# Nanobody trials against a glyoxalase family protein

The target was a bacterial glyoxalase/bleomycin resistance/extradiol dioxygenase family protein.

Target sequence: MEKLKPYLMFNGDCEEAVNFYKTCFNGEIAILRRYGDSPMEVPETQKNKILHVELQFWGGSILASDQMDSAESSKTANSSIQLSLGFEDPLKMEKTFNCLKQDGQVTMELKEQFWGEKFGMLTDKFGIKWMFNCPKKESA

Starting nanobody, numbered sequentially: EVQLVESGGGLVQAGGSLRLSCVASGITISNLGMAWYRQPPGNERDWVATIRDDKRWYADSVKGRFTVSRDNAKNTLYLQMNSLEPEDTATYYCWDYDNEIWGQGTLVTVSS

Folding the sequences together gives this model.
């Protein structure tokens, strides 16, 4: 079955970012390969950088790597793409939002919107843009 | 050492009722966000109900039939399940949002 998976490009801080997401999503790293583990000849300073990593959480995956010396890998270069996290459990959304916002920038506070969903947006400390949504649940 | 232990599962006929318990040790749950999740055979864990303070939230599939509650004196989370259907068959887990700990689960089987 064909699947779309986000592939995130970092400029040297991929491992730190993915470990941060692992913590916030309570996920698992399934695959991790470094440039030094490949037949590529790379400088010593790049051998420990991430060639490829897969983080699994909530039945899905995020893929990532460190891009070497590319201006297009800038964390702020692509403002047209955001990763949307959909939740059924409002407390899980709140906890995830509060984790991901650490040292980042909240661009829309997590609040109930006129269309009936609780919604929020942030840019995390690694420059990744996230959206959060949960259908409104009436408390009993 | 923090532990969550579920109990109260079993075999019940459709239309029947069960009450699940989740006893916490090593922590006090009175001010924590707590939830019930369930895992039907061969499927992923699905959210069932959440409680924090005086607020409770329910998945649409169980609203009106299930009630989550907490007894602070007994340090225990409950799930009262009424009007059970065969589709409610699953292993039920309690979850602690603050300590990020799952219980071991208790199996509920609803027969037609």
């Amino acid at each position: 079955m064909e699947k779309l998976k986000p592939y995130l490009m970092f400029n040297g801080d991929c491992e730190e970012a993915v470990n941060f997401y692992k913590t916030c999503f309570n996920g698992e790293i399934a695959i991790l390969r470094r440039y030094g583990d490949s037949p590529m000849e790379v400088p010593e300073t790049q051998k420990n950088k991430i060639l490829h990593v897969e983080l699994q959480f909530w039945g899905g995956s995020i893929l990532a790597s460190d891009q070497m010396d590319s201006a297009e890998s800038s964390k702020t270069a692509n403002s047209s793409i955001q990763l949307s996290l959909g939740f059924e459990d409002p407390l899980k959304m709140e906890k995830t939002f509060n984790c991901l916002k650490q040292d980042g920038q909240v661009t829309m506070e997590l609040k109930e919107q006129f269309w009936g969903e609780k919604f929020g947006m942030l840019t995390d400390k690694f420059g990744i843009k996230w959206m959060f949504n949960c259908p409104k649940k009436e408390s009993a | 050492e923090v532990q969550l232990v579920e109990s109260g599962g079993g075999l019940v006929q459709a239309g029947g009722s069960l009450r699940l318990s989740c006893v916490a040790s090593g922590i006090t749950i009175s001010n924590l966000g707590m939830a019930w999740y369930r895992q039907p055979p061969g499927n992923e864990r699905d959210w069932v109900a959440t409680i924090r303070d005086d607020k409770r939230w329910y998945a649409d599939s169980v609203k009106g039939r299930f009630t989550v509650s907490r007894d602070n004196a007994k340090n225990t989370l409950y799930l009262q399940m009424n009007s059970l259907e065969p589709e409610d068959t699953a292993t039920y887990y309690c979850w602690d949002y603050d300590n990020e700990i799952w219980g071991q689960g208790t199996l509920v089987t609803v027969s037609s």

Every structure and outcome here was predicted, and none was measured.

## 1. T50->V + R52->D + Y97->E

Binder T50 (CDR2) and Y97 (CDR3) both hydrogen-bonded to target D89 and touched L91, with Y97 also against target K92 and K95. Binder R52 (CDR2) touched target L91 and formed a salt bridge with E94.

The prediction was that these changes greatly weakened binding. No reliable complex emerged, perhaps because two new carboxylates faced an acidic patch that had also lost two hydroxyl partners.

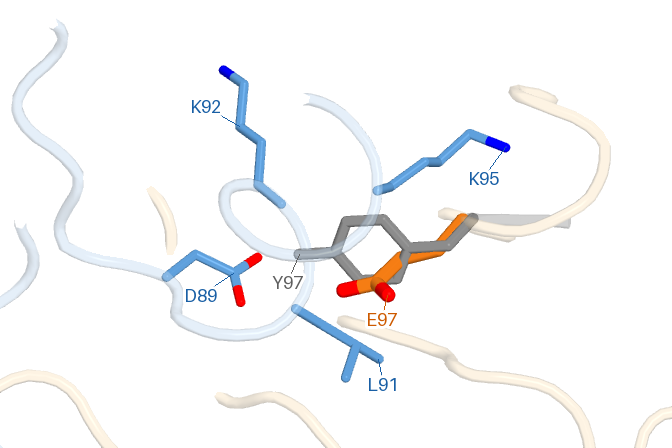
Y97->E overlaid on the earlier pose near target D89, L91, K92 and K95, with the old side chain gray, the new orange and the target blue. Each close-up shows one of several predicted models, with close polar atoms joined by dashes; the discussion ignores those that don't recur across predictions.

## 2. R56->M + E100->D

Binder R56 (CDR2) shared a backbone hydrogen bond with target A140, and binder E100 (CDR3) formed a salt bridge with target K95.

The computed call: better, making this the working design. M56 kept the backbone bond and added packing against A140, while D100 touched K95 without the salt bridge. Binder Y37 gained contact with target D89 and binder W95 with target K92 and K95, although binder W47 lost its hydrogen bond to D89. The added packing may have outweighed the losses, but neither change was tested alone.

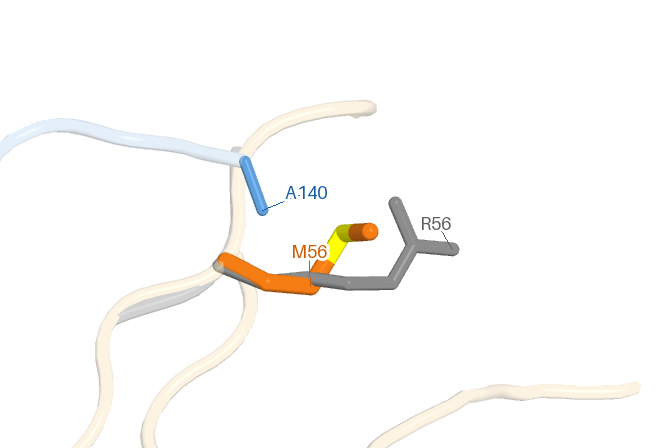
R56->M beside target A140.

## 3. T50->L + M56->Y

Binder T50 bonded to target D89 beside L91, while binder M56 held target A140.

For this variant, predicted binding deteriorated sharply, and no dependable pose was found. Leucine may have been too bulky and nonpolar beside D89, though the tyrosine could also have contributed.

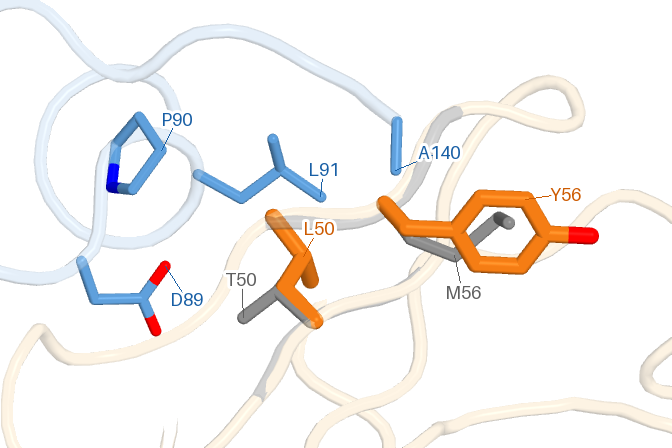
T50->L + M56->Y overlaid on the earlier pose, with target D89, P90, L91 and A140.

## 4. T50->V + Y58->N

Binder T50 contacted target D89 and L91, whereas binder Y58 (CDR2) only grazed target K137 and A140.

The pair yielded a binder expected to grip far less firmly than the working design. Its placement was uncertain. Valine resembles threonine without the hydroxyl, suggesting that polarity mattered at 50, although the effect of N58 could not be separated.

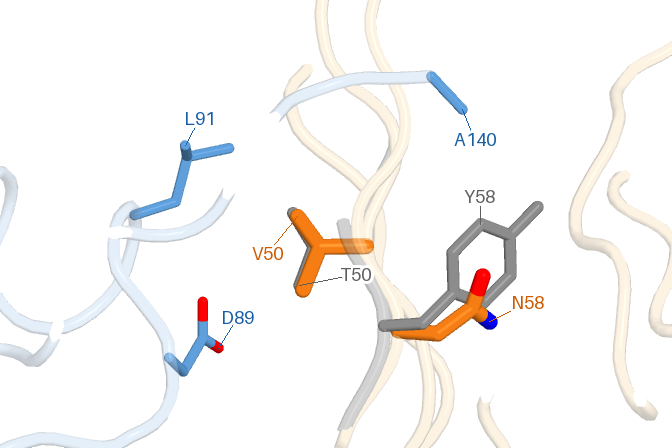
T50->V + Y58->N overlaid on the earlier pose, with target D89, L91 and A140.

## 5. T50->I + R52->P + Y97->W

Binder T50 and Y97 bonded to target D89, binder R52 paired with target E94, and all three touched target L91.

This variant was one to drop, with far worse predicted binding and no trustworthy pose. Plausible causes included the lost hydroxyls, crowding by tryptophan and distortion of CDR2 by proline.

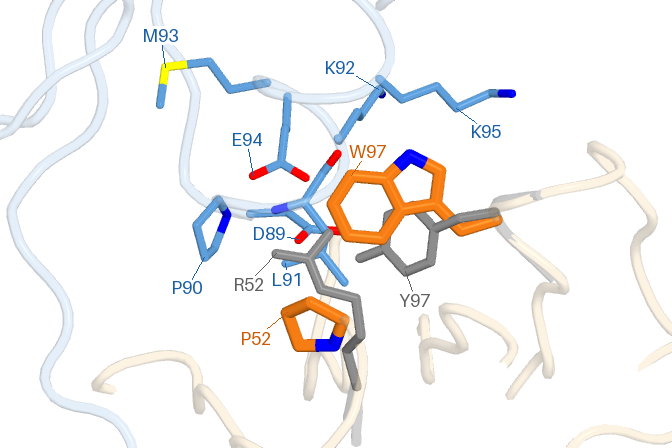
Y97->W + R52->P overlaid on the earlier pose, with target D89 through K95.

## 6. T50->S

Binder T50 offered its hydroxyl to target D89 and rested against L91.

As for serine here, it helped predicted binding and entered the working design. S50 kept both contacts, while binder R52 lost its hold on target L91 and E94. Removing a methyl group may have eased crowding, but the contacts did not explain the gain.

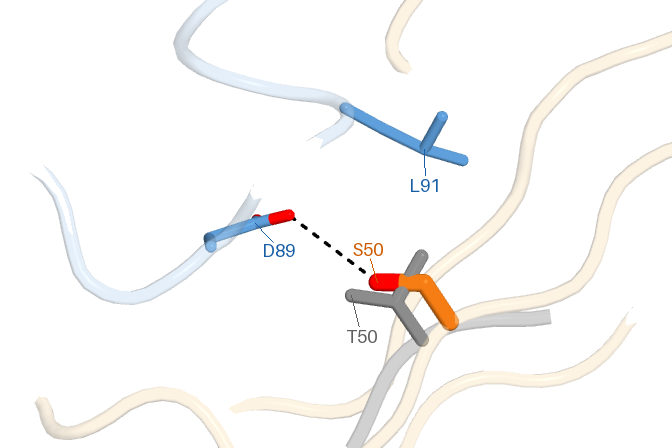
T50->S beside target D89 and L91.

## 7. D100->S

Binder D100 lay against target K95.

The expectation from modelling was that this change weakened binding. S100 hydrogen-bonded to K95, and among several shifts elsewhere, binder W47 gained a hydrogen bond to target D89 while binder Y37 lost one. A negative charge near the lysine may have been worth more than a neutral hydrogen bond.

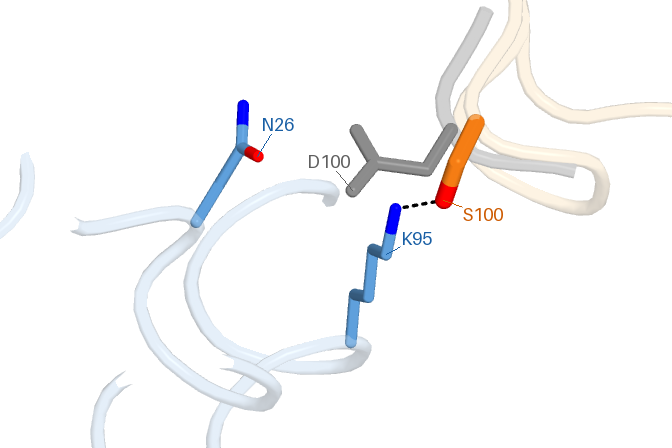
D100->S with target N26 and K95.

## 8. S50->K + Y97->N + D100->W

Binder S50 and Y97 bonded to target D89 and touched L91, and binder Y97 and D100 both met target K95.

The computed call: far worse. The binder could not be placed reliably. Lysine may have been too long for position 50 despite its charge complementing D89, and the loss of the ring at 97 or the acid at 100 may have added to the cost.

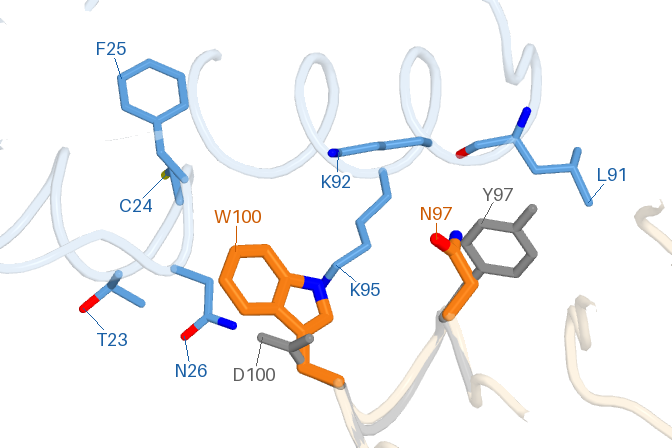
D100->W + Y97->N overlaid on the earlier pose, with target T23 through N26, L91, K92 and K95.

## 9. S50->T + M56->I + D100->Q

Binder S50 contacted target D89 and L91, binder M56 held target A140, and binder D100 touched target K95.

For this variant, modelled binding declined. T50 kept serine's contacts, I56 kept only the backbone bond, and Q100 brushed target T23 and N26. Binder W95 lost its packing, though binder R52 and D98 gained salt bridges. Reversing the serine change and removing the charge at 100 probably both contributed.

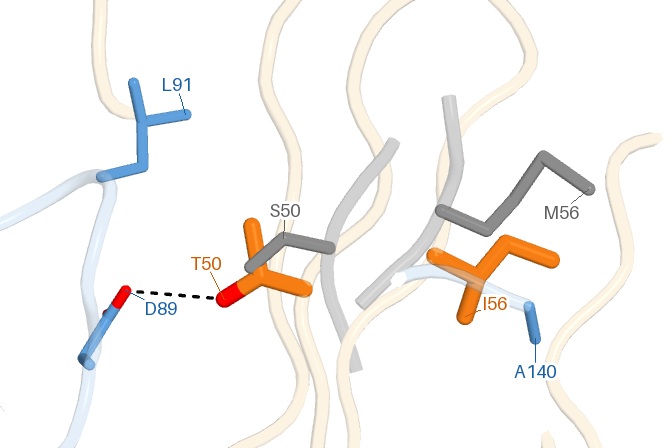
M56->I + S50->T with target D89, L91 and A140.

## 10. G33->A + M56->K + Y58->D

Binder G33 (CDR1) had no steady contact, binder M56 held target A140, and binder Y58 skimmed target K137 and A140.

These changes yielded a binder predicted to grip more firmly, and it became the working design. A33 grazed target L91, K56 made backbone hydrogen bonds with target S139, and D58 bonded to S139 and, through a backbone contact, to target K136. Binder R52 regained target L91 and E94, while binder S50 lost its bond to target D89. Polar residues may have suited the target's lysine-rich tail, though no single change could be credited.

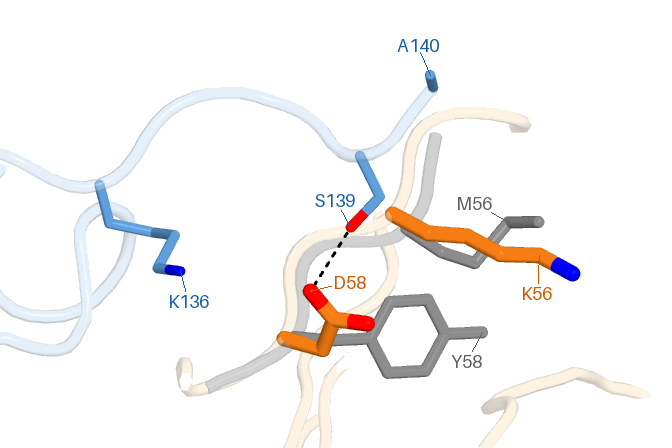
M56->K + Y58->D with target K136, S139 and A140.

## 11. S50->A + K55->R + W57->R

In the binder's CDR2, S50 touched target L91, K55 touched target E138, and W57 spanned target P90, L91 and K136 through E138.

This variant was dropped, as predicted binding was far worse and no clear pose emerged. Replacing a broad aromatic ring with a positive charge near two target lysines was a plausible cause, alongside the lost hydroxyl at 50.

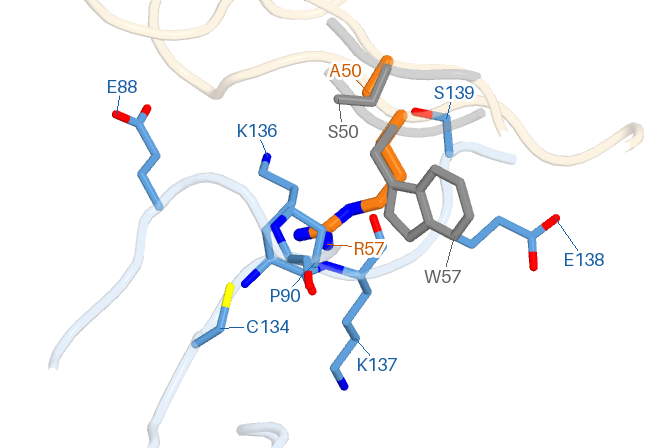
W57->R + S50->A overlaid on the earlier pose, with target E88, P90, C134 and K136 through S139.

## 12. R52->Y + A59->S + D100->I

Binder R52 touched target L91 and paired with E94. Binder A59 (CDR2) grazed target E88 and K136, and binder D100 by now hydrogen-bonded to target N26.

Taken together, these changes badly hurt predicted binding. Y52 retained only L91, S59 brushed K136, and I100 scarcely reached N26. Losing the E94 salt bridge and the N26 bond may have mattered, as may reduced packing by binder W57 and W95.

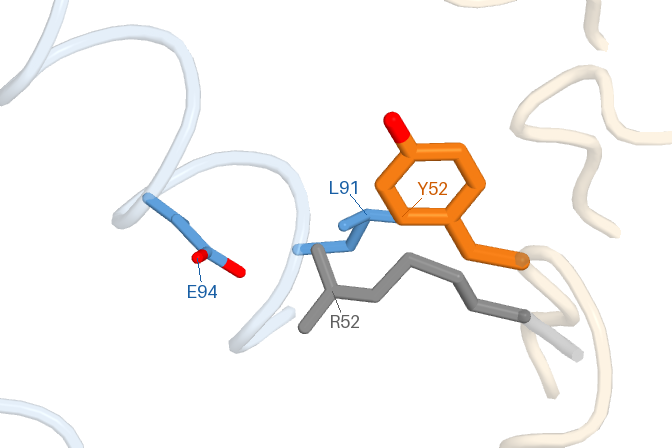
R52->Y with target L91 and E94.

## 13. S50->G + D58->G + Y97->L

Binder S50 touched target L91, and binder D58 bonded to target K136 and S139. Binder Y97 engaged target D89, L91, K92 and K95.

The prediction was much weaker binding, without a credible pose. Two glycines may have loosened CDR2, and leucine offered neither tyrosine's flat ring nor its hydroxyl.

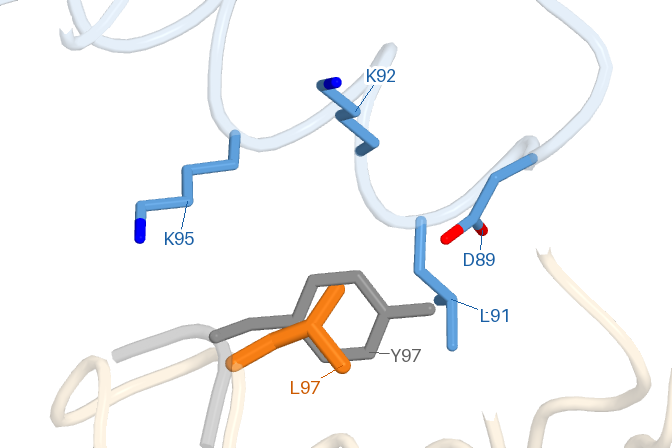
Y97->L with target D89, L91, K92 and K95.

## 14. Y97->F

Binder Y97 hydrogen-bonded to target D89 and lay along the target helix at L91, K92 and K95.

The computed call: far worse. F97 kept L91 and K95 but lost D89 and K92, and binder D58 lost its bond to target S139. Binder S50 regained a bond to D89 without rescuing the variant. Since only a hydroxyl was removed, its bond to D89 was probably a key anchor.

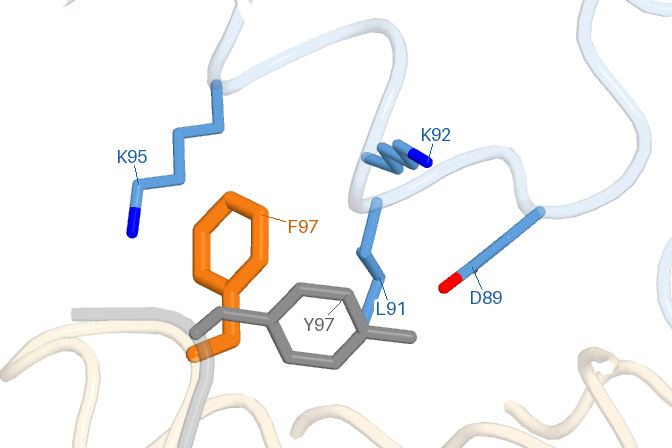
Y97->F with target D89, L91, K92 and K95.

## 15. W57->N

Binder W57 covered target P90, L91 and K136 through E138.

For this variant, predicted binding deteriorated. N57 touched only E138, binder S50 lost target L91, and binder D58 lost its bond to target S139. Asparagine was probably too small and polar to bridge the helix and tail.

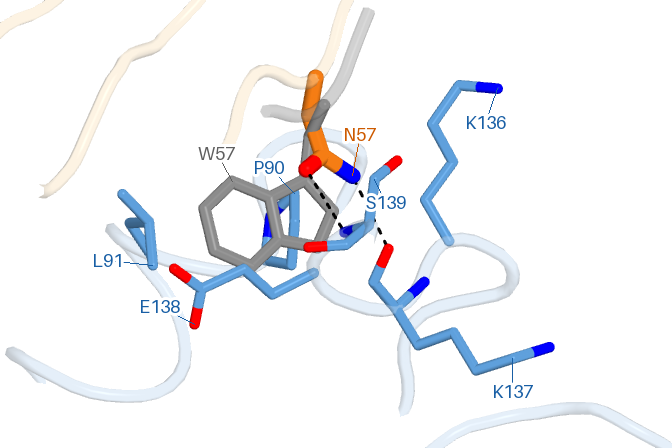
W57->N with target P90, L91 and K136 through S139.

## The final design and what the target favored

The best design came from trial 10 and was predicted to bind far better than the start, with a confidently modelled interface. It carried G33->A + T50->S + R56->K + Y58->D + E100->D.

Final sequence: EVQLVESGGGLVQAGGSLRLSCVASGITISNLAMAWYRQPPGNERDWVASIRDDKKWDADSVKGRFTVSRDNAKNTLYLQMNSLEPEDTATYYCWDYDNDIWGQGTLVTVSS

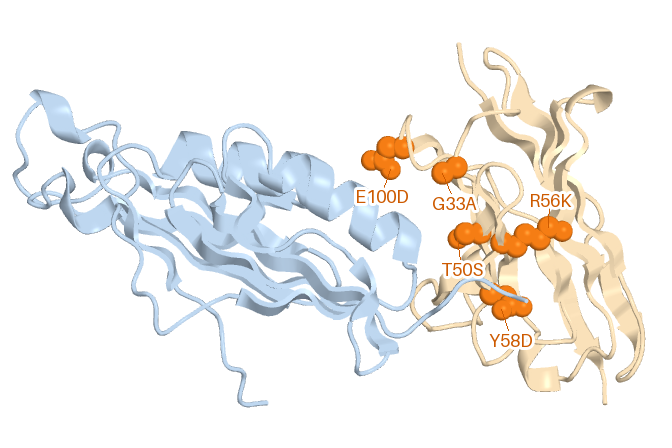
The final complex, with the target pale blue, the binder pale orange and side chains differing from the start as orange spheres.

The predictions favored two aromatic anchors on the binder: tyrosine at 97, with its hydroxyl on target D89, and tryptophan at 57, spanning the target's helix and tail. Position 50 did best small and polar, with serine ahead of threonine, and aspartate beat serine at 100, near target N26 and K95.

Evidence for binder R52 opposite target E94, and for binder K56 and D58 along the tail, came only from combined changes. Binder Y37, W47, D60 and W95 also contacted the target but were never varied.

The predictions argued against removing the hydroxyl at 97, the ring at 57 or the charge at 100. Residues other than serine or threonine at 50 also fared badly, though always alongside other changes.